Designing a minibinder for a MoaD-related domain

Our target is the molybdopterin cofactor biosynthesis MoaD-related C-terminal domain-containing protein from the Terrabacteria group.

Here is the target's sequence: MIPWQIEHRADGSPHVPIELRSVPLWLAESYLVKIGGDVIEKERLVRGDGWQARLTPGEPVHLGSLRIGRHYLDISGENEAVLEEVMSRLGIMLMRGGG

And here is the starting minibinder: GVAELFRDLGAAARRLIARFRAEGETLAAIKRLKSDFIAVVDRTEARLLAQVSGGQRERSLMAFYGREPVYYRQIESLSQAVRARERRRRGLRQ

This is the structural model for those sequences.
Amino acid sequence: MIPWQIEHRADGSPHVPIELRSVPLWLAESYLVKIGGDVIEKERLVRGDGWQARLTPGEPVHLGSLRIGRHYLDISGENEAVLEEVMSRLGIMLMRGGG
Amino acid sequence: GVAELFRDLGAAARRLIARFRAEGETLAAIKRLKSDFIAVVDRTEARLLAQVSGGQRERSLMAFYGREPVYYRQIESLSQAVRARERRRRGLRQ
Repeated sequence: MIPWQIEHRADGSPHVPIELRSVPLWLAESYLVKIGGDVIEKERLVRGDGWQARLTPGEPVHLGSLRIGRHYLDISGENEAVLEEVMSRLGIMLMRGGG
Repeated sequence: GVAELFRDLGAAARRLIARFRAEGETLAAIKRLKSDFIAVVDRTEARLLAQVSGGQRERSLMAFYGREPVYYRQIESLSQAVRARERRRRGLRQ
């Protein structure tokens, strides 16, 4: 399970910011749909019951000759309980693999 | 068992990639590859969860999602190559 933490915006609303490495946007979208989200904007915005996930393309990370994709996922929720429920399912799917 | 499910996932991924290459590595072919691979992953997960008790479900899912990313990385690499080739064919920058 990837590390995650609920943060609060200036207006007090909760969200979970996540950096995705080696997870393409189309794949992150598929995971969000799997947990009950509806695609509002392809590979950018997915909305579920009481939550919304925004995906943002990022710049790759370079480790010598190795190029690792990097994107950002920000999940906003109506309260912390909604976000904890979302992350209880999503965090497992986003776990880096390749063991 | 679980080892057989992981072998089946790998075999299915290899078949889908081979089909993509046989179809000419087009934008349509890569879209089909992504869609069909997601379906394979969903079916494999369902089969995994049917074989494990509730107490083992989280650990089994962690192991499953820990193994699948190599195929997603390969498919994304193929996707980028297709898109780059199409941009050059159309005369588009990047």

However plausible they look, the structures and binding effects I describe are computed predictions, not measurements.

Let's begin with Lys34Phe, in the binder's second helix, where the lysine lies against the target's Trp26. I'd call this a clear loser, with predicted binding far below that of the starting design. The variant can't be placed on the target with confidence, so we have no new contacts to read. Perhaps a rigid ring can't settle beside the tryptophan as a flexible lysine does.

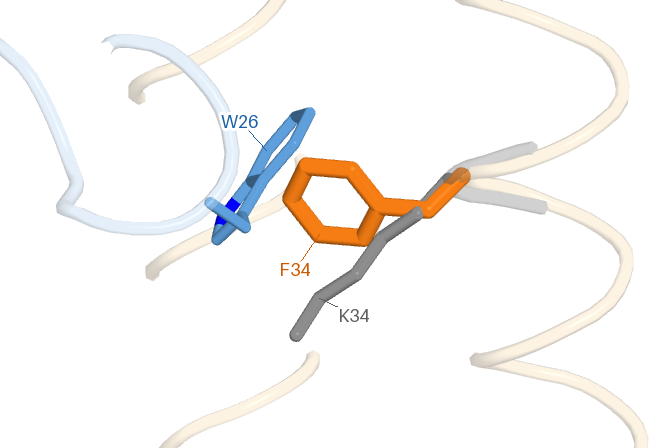
Lys34Phe is overlaid on the earlier design's pose, with the old side chain in gray, the new one in orange and the target's Trp26 in blue. Throughout, dashed lines are the polar contacts of just the one model drawn; the text counts only contacts that most of the models share.

Now we make a double change in the binder's third helix, Pro69Ala + Tyr72His. The proline grazes the target's Gly97 and Gly98, while the tyrosine rests on its Trp26 and Leu27. The outcome for predicted binding is a steep decline. No reliable complex emerges. The smaller, more polar histidine may suit that greasy patch poorly, but I can't separate its effect from the loss of the proline.

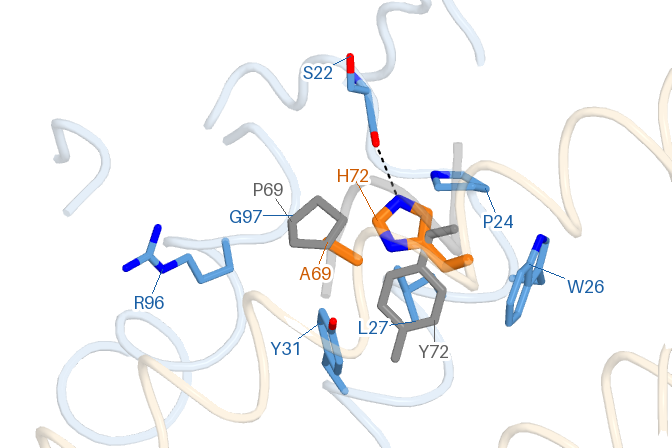
Pro69Ala + Tyr72His is shown with target residues including Trp26, Leu27 and Gly97.

Next is Tyr65Phe, also in the third helix, where the tyrosine nestles against the target's Tyr31, Ile92 and Met93. For this design, the predicted outcome is a loss of affinity. Its position on the target is uncertain. Since only the hydroxyl is removed, I infer that this polar tip matters, although the starting contacts don't show why.

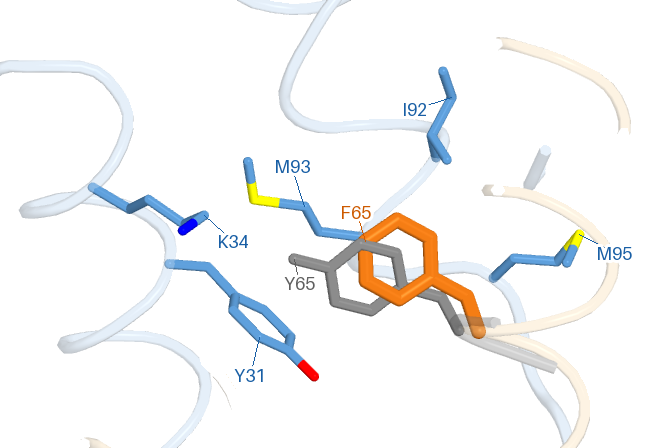
Tyr65Phe is superimposed on the earlier pose, near the target's Tyr31, Ile92 and Met93.

Take Pro69Ala + Glu76Gln. The proline skims the target's Gly97 and Gly98, and the glutamate, further along the third helix, touches the target's Pro24 and hydrogen-bonds to its Trp26. Relative to the starting design, predicted affinity decreases sharply. There is no trustworthy structure to inspect. A neutral amide could be a weaker partner for the tryptophan's ring NH, though either substitution might be responsible.

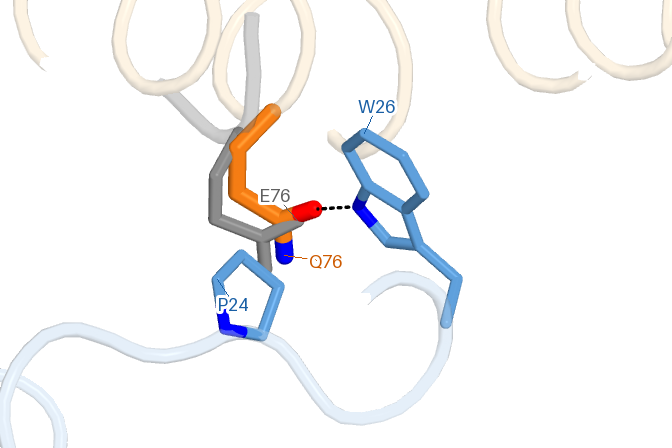
Glu76Gln appears beside the target's Pro24 and Trp26.

In Tyr72Phe + Glu76Asp, we replace the tyrosine lying on the target's Trp26 and Leu27, along with the glutamate that reaches its Pro24 and Trp26. I'd call the pair a loser for predicted binding, by a wide margin. The modelling settles on no convincing arrangement. Aspartate keeps the charge but may be too short for the hydrogen bond, and the missing tyrosine hydroxyl could also contribute.

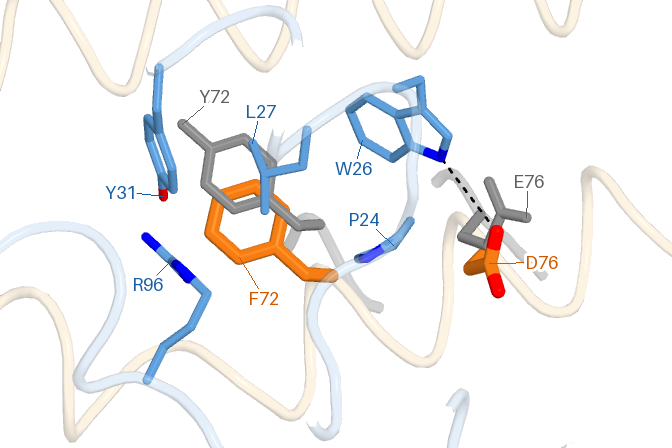
Tyr72Phe + Glu76Asp is drawn with target residues including Pro24, Trp26 and Leu27.

Glu68Arg + Ile75Leu alters two other third-helix positions. The glutamate hydrogen-bonds to the target's Tyr31, and the isoleucine leans on its Trp26. The computed result is a large decline in binding. Without a dependable pose, I can only suggest causes: arginine reverses the charge and adds length, while leucine moves a branch point next to the tryptophan.

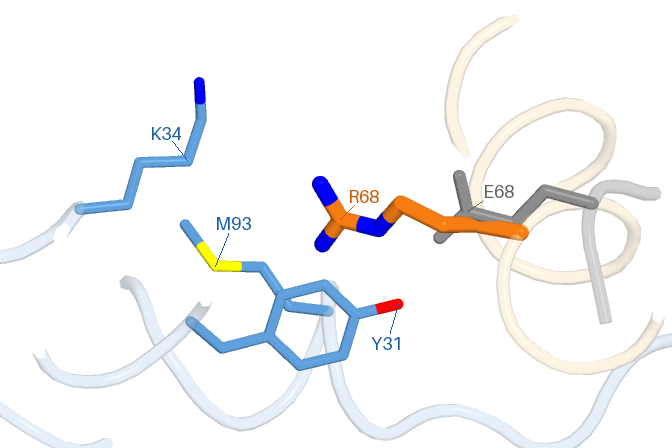
Glu68Arg is laid over the earlier pose, with the target's Tyr31, Lys34 and Met93.

Consider Glu58Asp + Pro69Ala. Both of these third-helix residues make only glancing contact, the glutamate with the target's Met1 and Ile92, the proline with its Gly97 and Gly98. The prediction here is a heavy loss of affinity. The binder finds no well-defined placement, and such light starting contacts don't explain so large an effect.

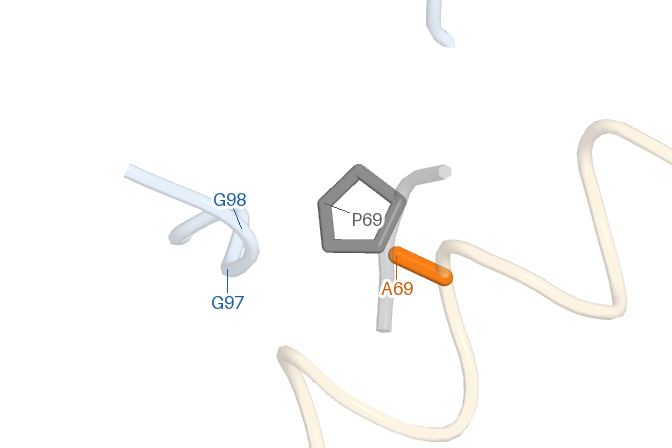
Pro69Ala is shown next to the target's Gly97 and Gly98.

Glu58Ala + Pro69Ala changes the same lightly touching residues, this time removing the acid near the target's Met1 and Ile92. Against the starting design, expected affinity drops a long way. Again the complex is unresolved. Every design containing Pro69Ala has fared badly, so the proline may help shape the helix, but it is never changed alone.

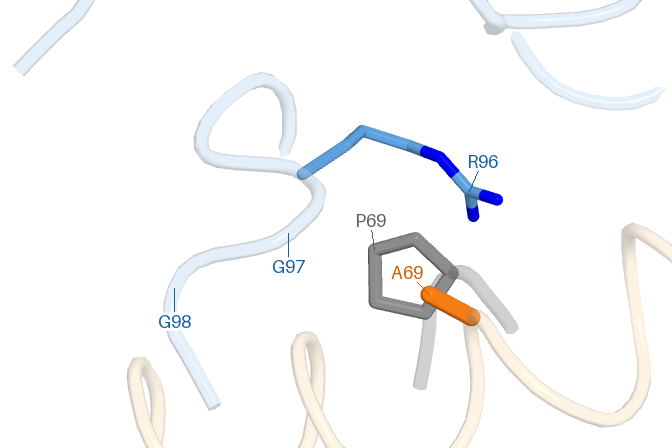
Pro69Ala appears with the target's Arg96, Gly97 and Gly98.

Back in the binder's second helix, Lys31Glu reverses the charge of a residue that has no consistent contact with the target. I'd call it a big winner for predicted binding. The new glutamate forms a salt bridge with Lys42, in a target loop. The likely reason is that a positive charge on the target now faces a complementary one. This becomes the best design so far, and we carry Lys31Glu forward.

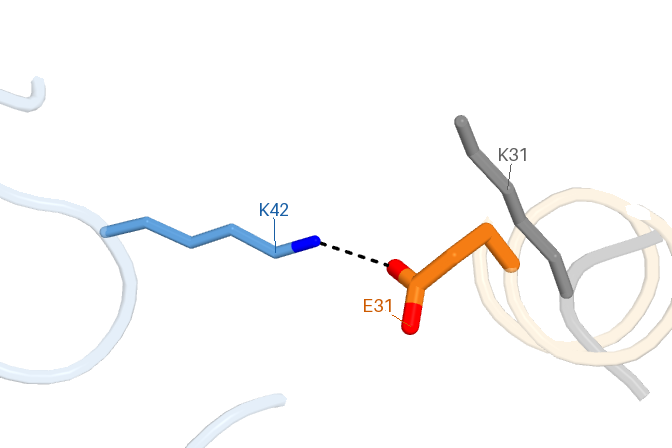
Lys31Glu is shown with the target's Lys42.

On that background we make Arg73Asn, in the third helix, where the arginine sits near another positive charge, the target's Arg96. The outcome for modelled binding is a decline. The asparagine only brushes the target's Ser22. Relieving a likely repulsion is apparently not enough when the replacement gains so little contact, and the arginine stays.

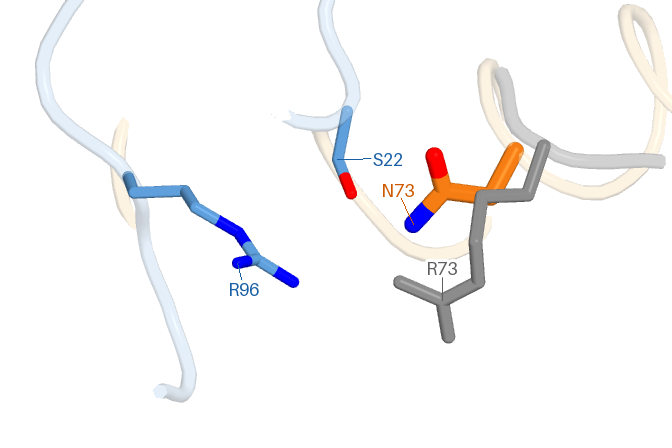
Arg73Asn is drawn with the target's Ser22 and Arg96.

Next door, Tyr72Ala removes a ring that, in the best design so far, rests on the target's Leu27. The predicted outcome is essentially no change in affinity. The alanine lightly touches the target's Pro24, Trp26 and Leu27, and the binder's Glu68 now lies against that leucine too. These contacts may make up for the missing ring. The best design so far is unchanged.

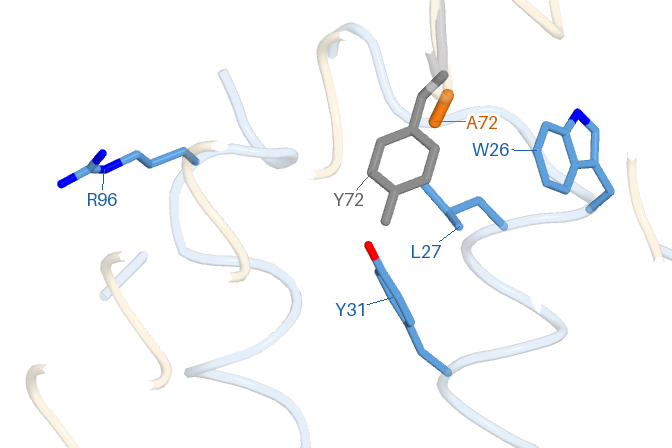
Tyr72Ala appears among the target's Trp26, Leu27, Tyr31 and Arg96.

Tyr72Ala + Arg73Asn removes both the ring on the target's Leu27 and the positive charge near its Arg96. Compared with the best design so far, predicted affinity increases. The alanine now sits against the target's Trp26 and Leu27, while the asparagine contacts its Ser22 and hydrogen-bonds to that residue's backbone. Neither substitution helps alone, so I infer that removing both long side chains lets the short ones reach their partners. We keep both, alongside Lys31Glu.

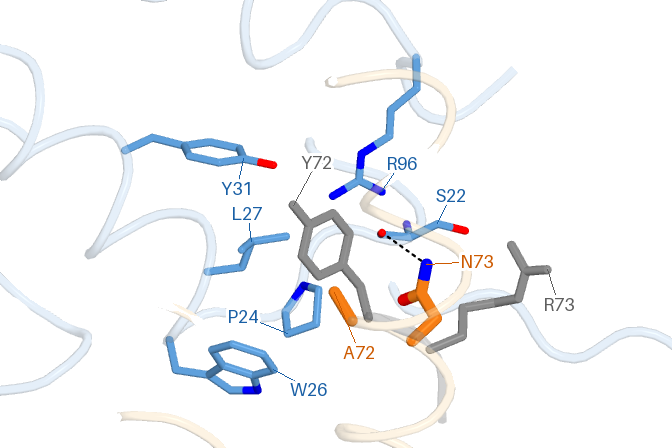
Tyr72Ala + Arg73Asn is shown with target residues including Ser22, Trp26, Leu27 and Arg96.

Now look at Glu68Trp. At this point the glutamate lies against the target's Leu27 and Tyr31 and hydrogen-bonds to the tyrosine. On the prediction, I'd call this substitution a loser for binding. Tryptophan keeps both neighbours but loses the hydrogen bond. Its large ring may fit this spot awkwardly, and we leave it behind.

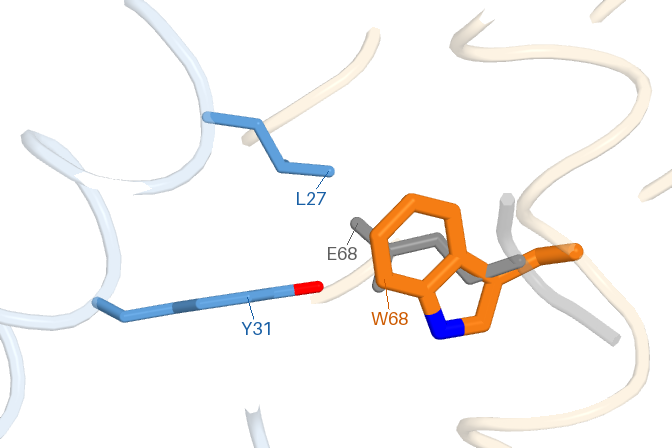
Glu68Trp sits beside the target's Leu27 and Tyr31.

Another change to the binder is Asn73Glu, replacing the asparagine that touches the target's Ser22 and bonds to its backbone. Binding is predicted to decline. Glutamate still touches the serine, but the hydrogen bond is gone, and a new contact between the binder's Ala72 and the target's Pro24 doesn't compensate. The site probably favors an amide, which can donate a hydrogen bond where a carboxylate cannot. We stay with asparagine.

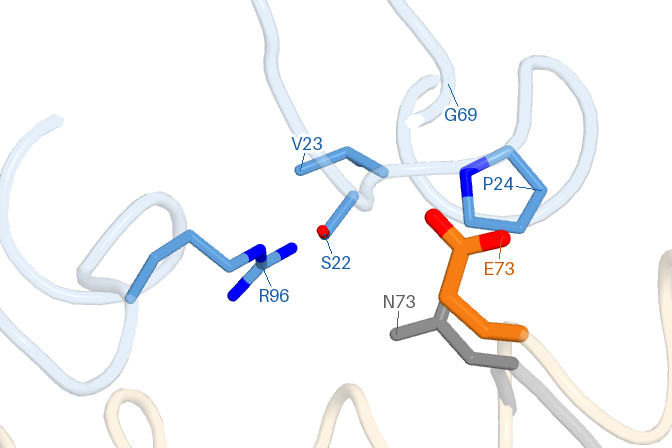
Asn73Glu is drawn with target residues including Ser22, Pro24 and Arg96.

With Glu68Gln, we return to the glutamate that contacts the target's Leu27 and hydrogen-bonds to its Tyr31. For this design, the predicted outcome is a gain of affinity. Glutamine only grazes those residues, but the binder's Tyr65 gains contact with the target's Ile92, and the binder's Ala72 and Asn73 with the target's Pro24. A neutral side chain of similar size may let the whole helix seat better, even without that hydrogen bond. Glu68Gln joins the best design so far.

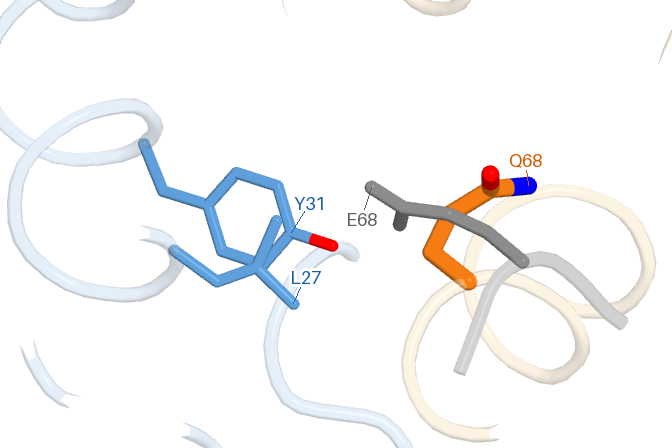
Glu68Gln appears with the target's Leu27 and Tyr31.

Gly1Ser + Gly66Ala replaces two binder glycines. The first, at the chain's tip, has no lasting target contact, and the other, in the third helix, skims the target's Met95 and Gly97. Relative to the best design so far, computed affinity is about maintained. The serine finds no steady partner and the alanine makes the same faint contacts, which probably explains the result. Neither is kept.

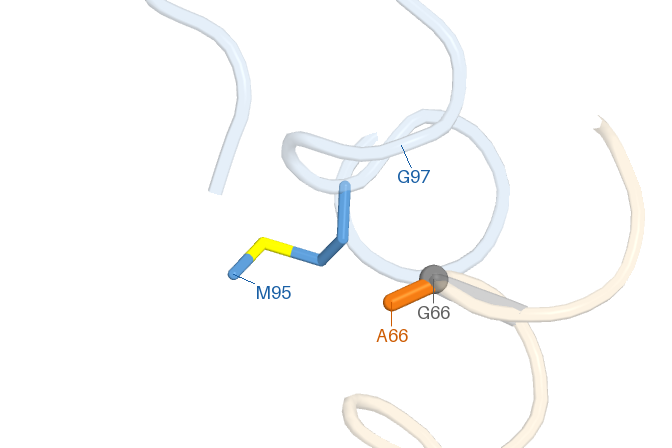
Gly66Ala is shown near the target's Met95 and Gly97.

Then we have Ile75Met, at the isoleucine that leans on the target's Trp26. I'd call it neutral for predicted binding. Methionine lies on the same ring, suggesting that either hydrophobic side chain can do this job. We retain the isoleucine.

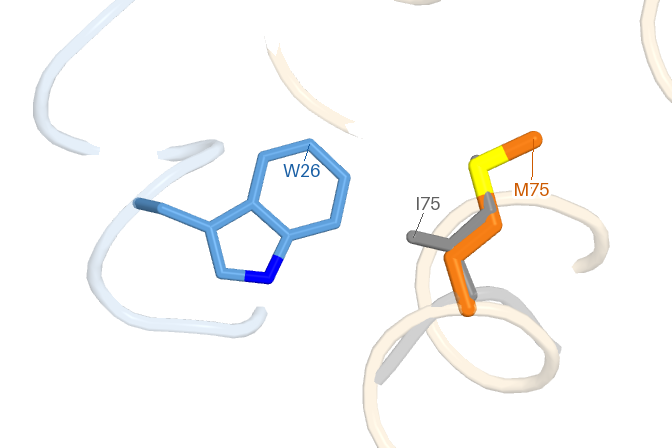
Ile75Met is drawn beside the target's Trp26.

Earlier in the third helix we make Met62Leu, where the methionine contacts the target's Met1, Ile92 and Met95. The outcome for predicted binding is no real change. Leucine keeps the target's Ile92 and Met95 and gives up its Met1, so that contact seems dispensable. The binder keeps its methionine.

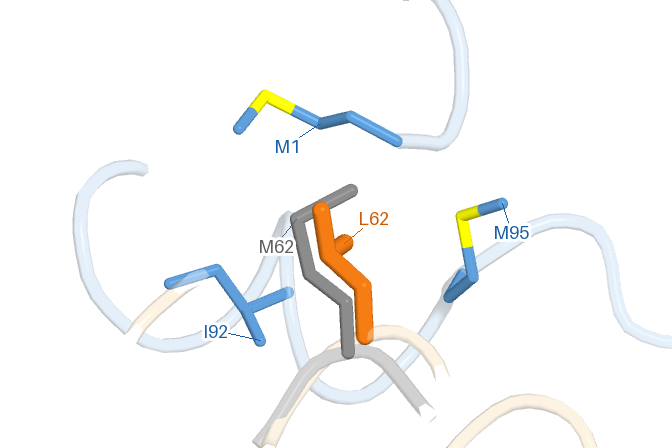
Met62Leu appears with the target's Met1, Ile92 and Met95.

Glu45Tyr + Ala72Lys involves both contacting helices. The glutamate forms a salt bridge with the target's Lys34, and the alanine tucks against its Pro24, Trp26 and Leu27. The predicted outcome is a large loss of affinity. Tyrosine touches the target's lysine but can't pair with its charge. The binder's new Lys72 bonds to the target's Ser22 backbone and contacts its Pro24 and Leu27, but leaves Trp26. Meanwhile the binder's Asn73 loses its own Ser22 bond and Pro24 contact, and its Tyr65 comes off the target's Ile92. The broken salt bridge and crowding by lysine could both contribute, and neither substitution is kept.

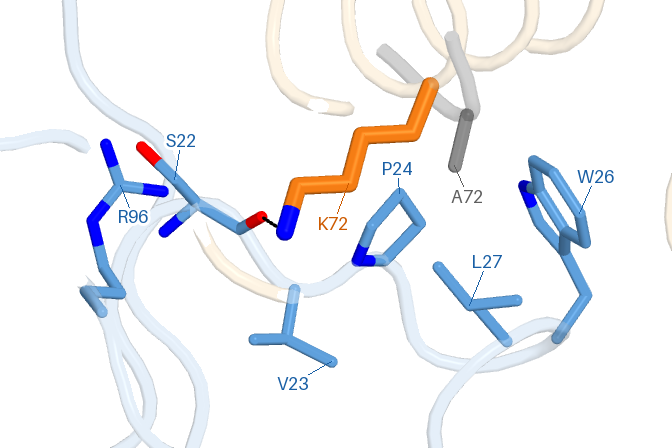
Ala72Lys is shown with target residues including Ser22, Pro24, Trp26 and Leu27.

The best design overall, then, carries Lys31Glu + Glu68Gln + Tyr72Ala + Arg73Asn. It is predicted to bind far better than the starting design, and its interface is modelled with confidence.

Here is its sequence: GVAELFRDLGAAARRLIARFRAEGETLAAIERLKSDFIAVVDRTEARLLAQVSGGQRERSLMAFYGRQPVYANQIESLSQAVRARERRRRGLRQ

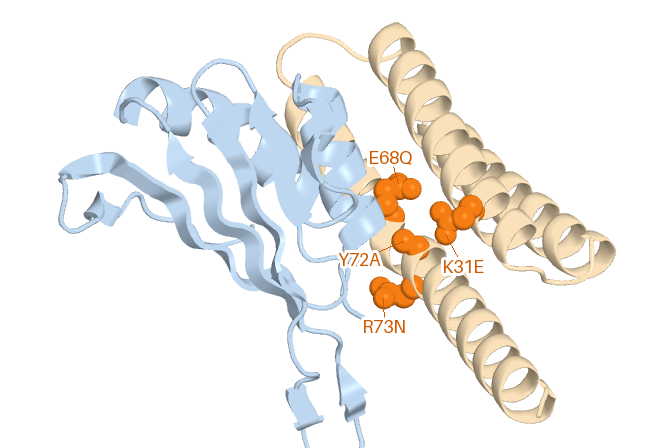
The whole final complex has the target in pale blue and the binder in pale orange, with side chains that differ from the start as orange spheres.

So what does this target want? The predictions favor surrounding its Trp26 with the binder's Lys34, Phe37, Ile38, Ala72 and Ile75, with Glu76 supplying a hydrogen bond. They favor covering a second, largely hydrophobic patch, the target's Tyr31, Ile92, Met93 and Met95, with the binder's Met62 and Tyr65. Leucine at binder position 62 or methionine at 75 does about as well.

They also favor acids facing the target's lysines: binder Glu31 for its Lys42, and binder Asp42 and Glu45 for its Lys34. A small alanine at binder position 72 works together with asparagine at 73, which bonds to the target's Ser22 backbone, and neutral glutamine is preferred at binder position 68.

In the binder, the predictions argue against phenylalanine at 34 or 65, tryptophan at 68 and glutamate at 73. I'd also be wary of putting lysine at 72 or replacing Glu45, Pro69 or Glu76, remembering that those warnings come only from paired substitutions.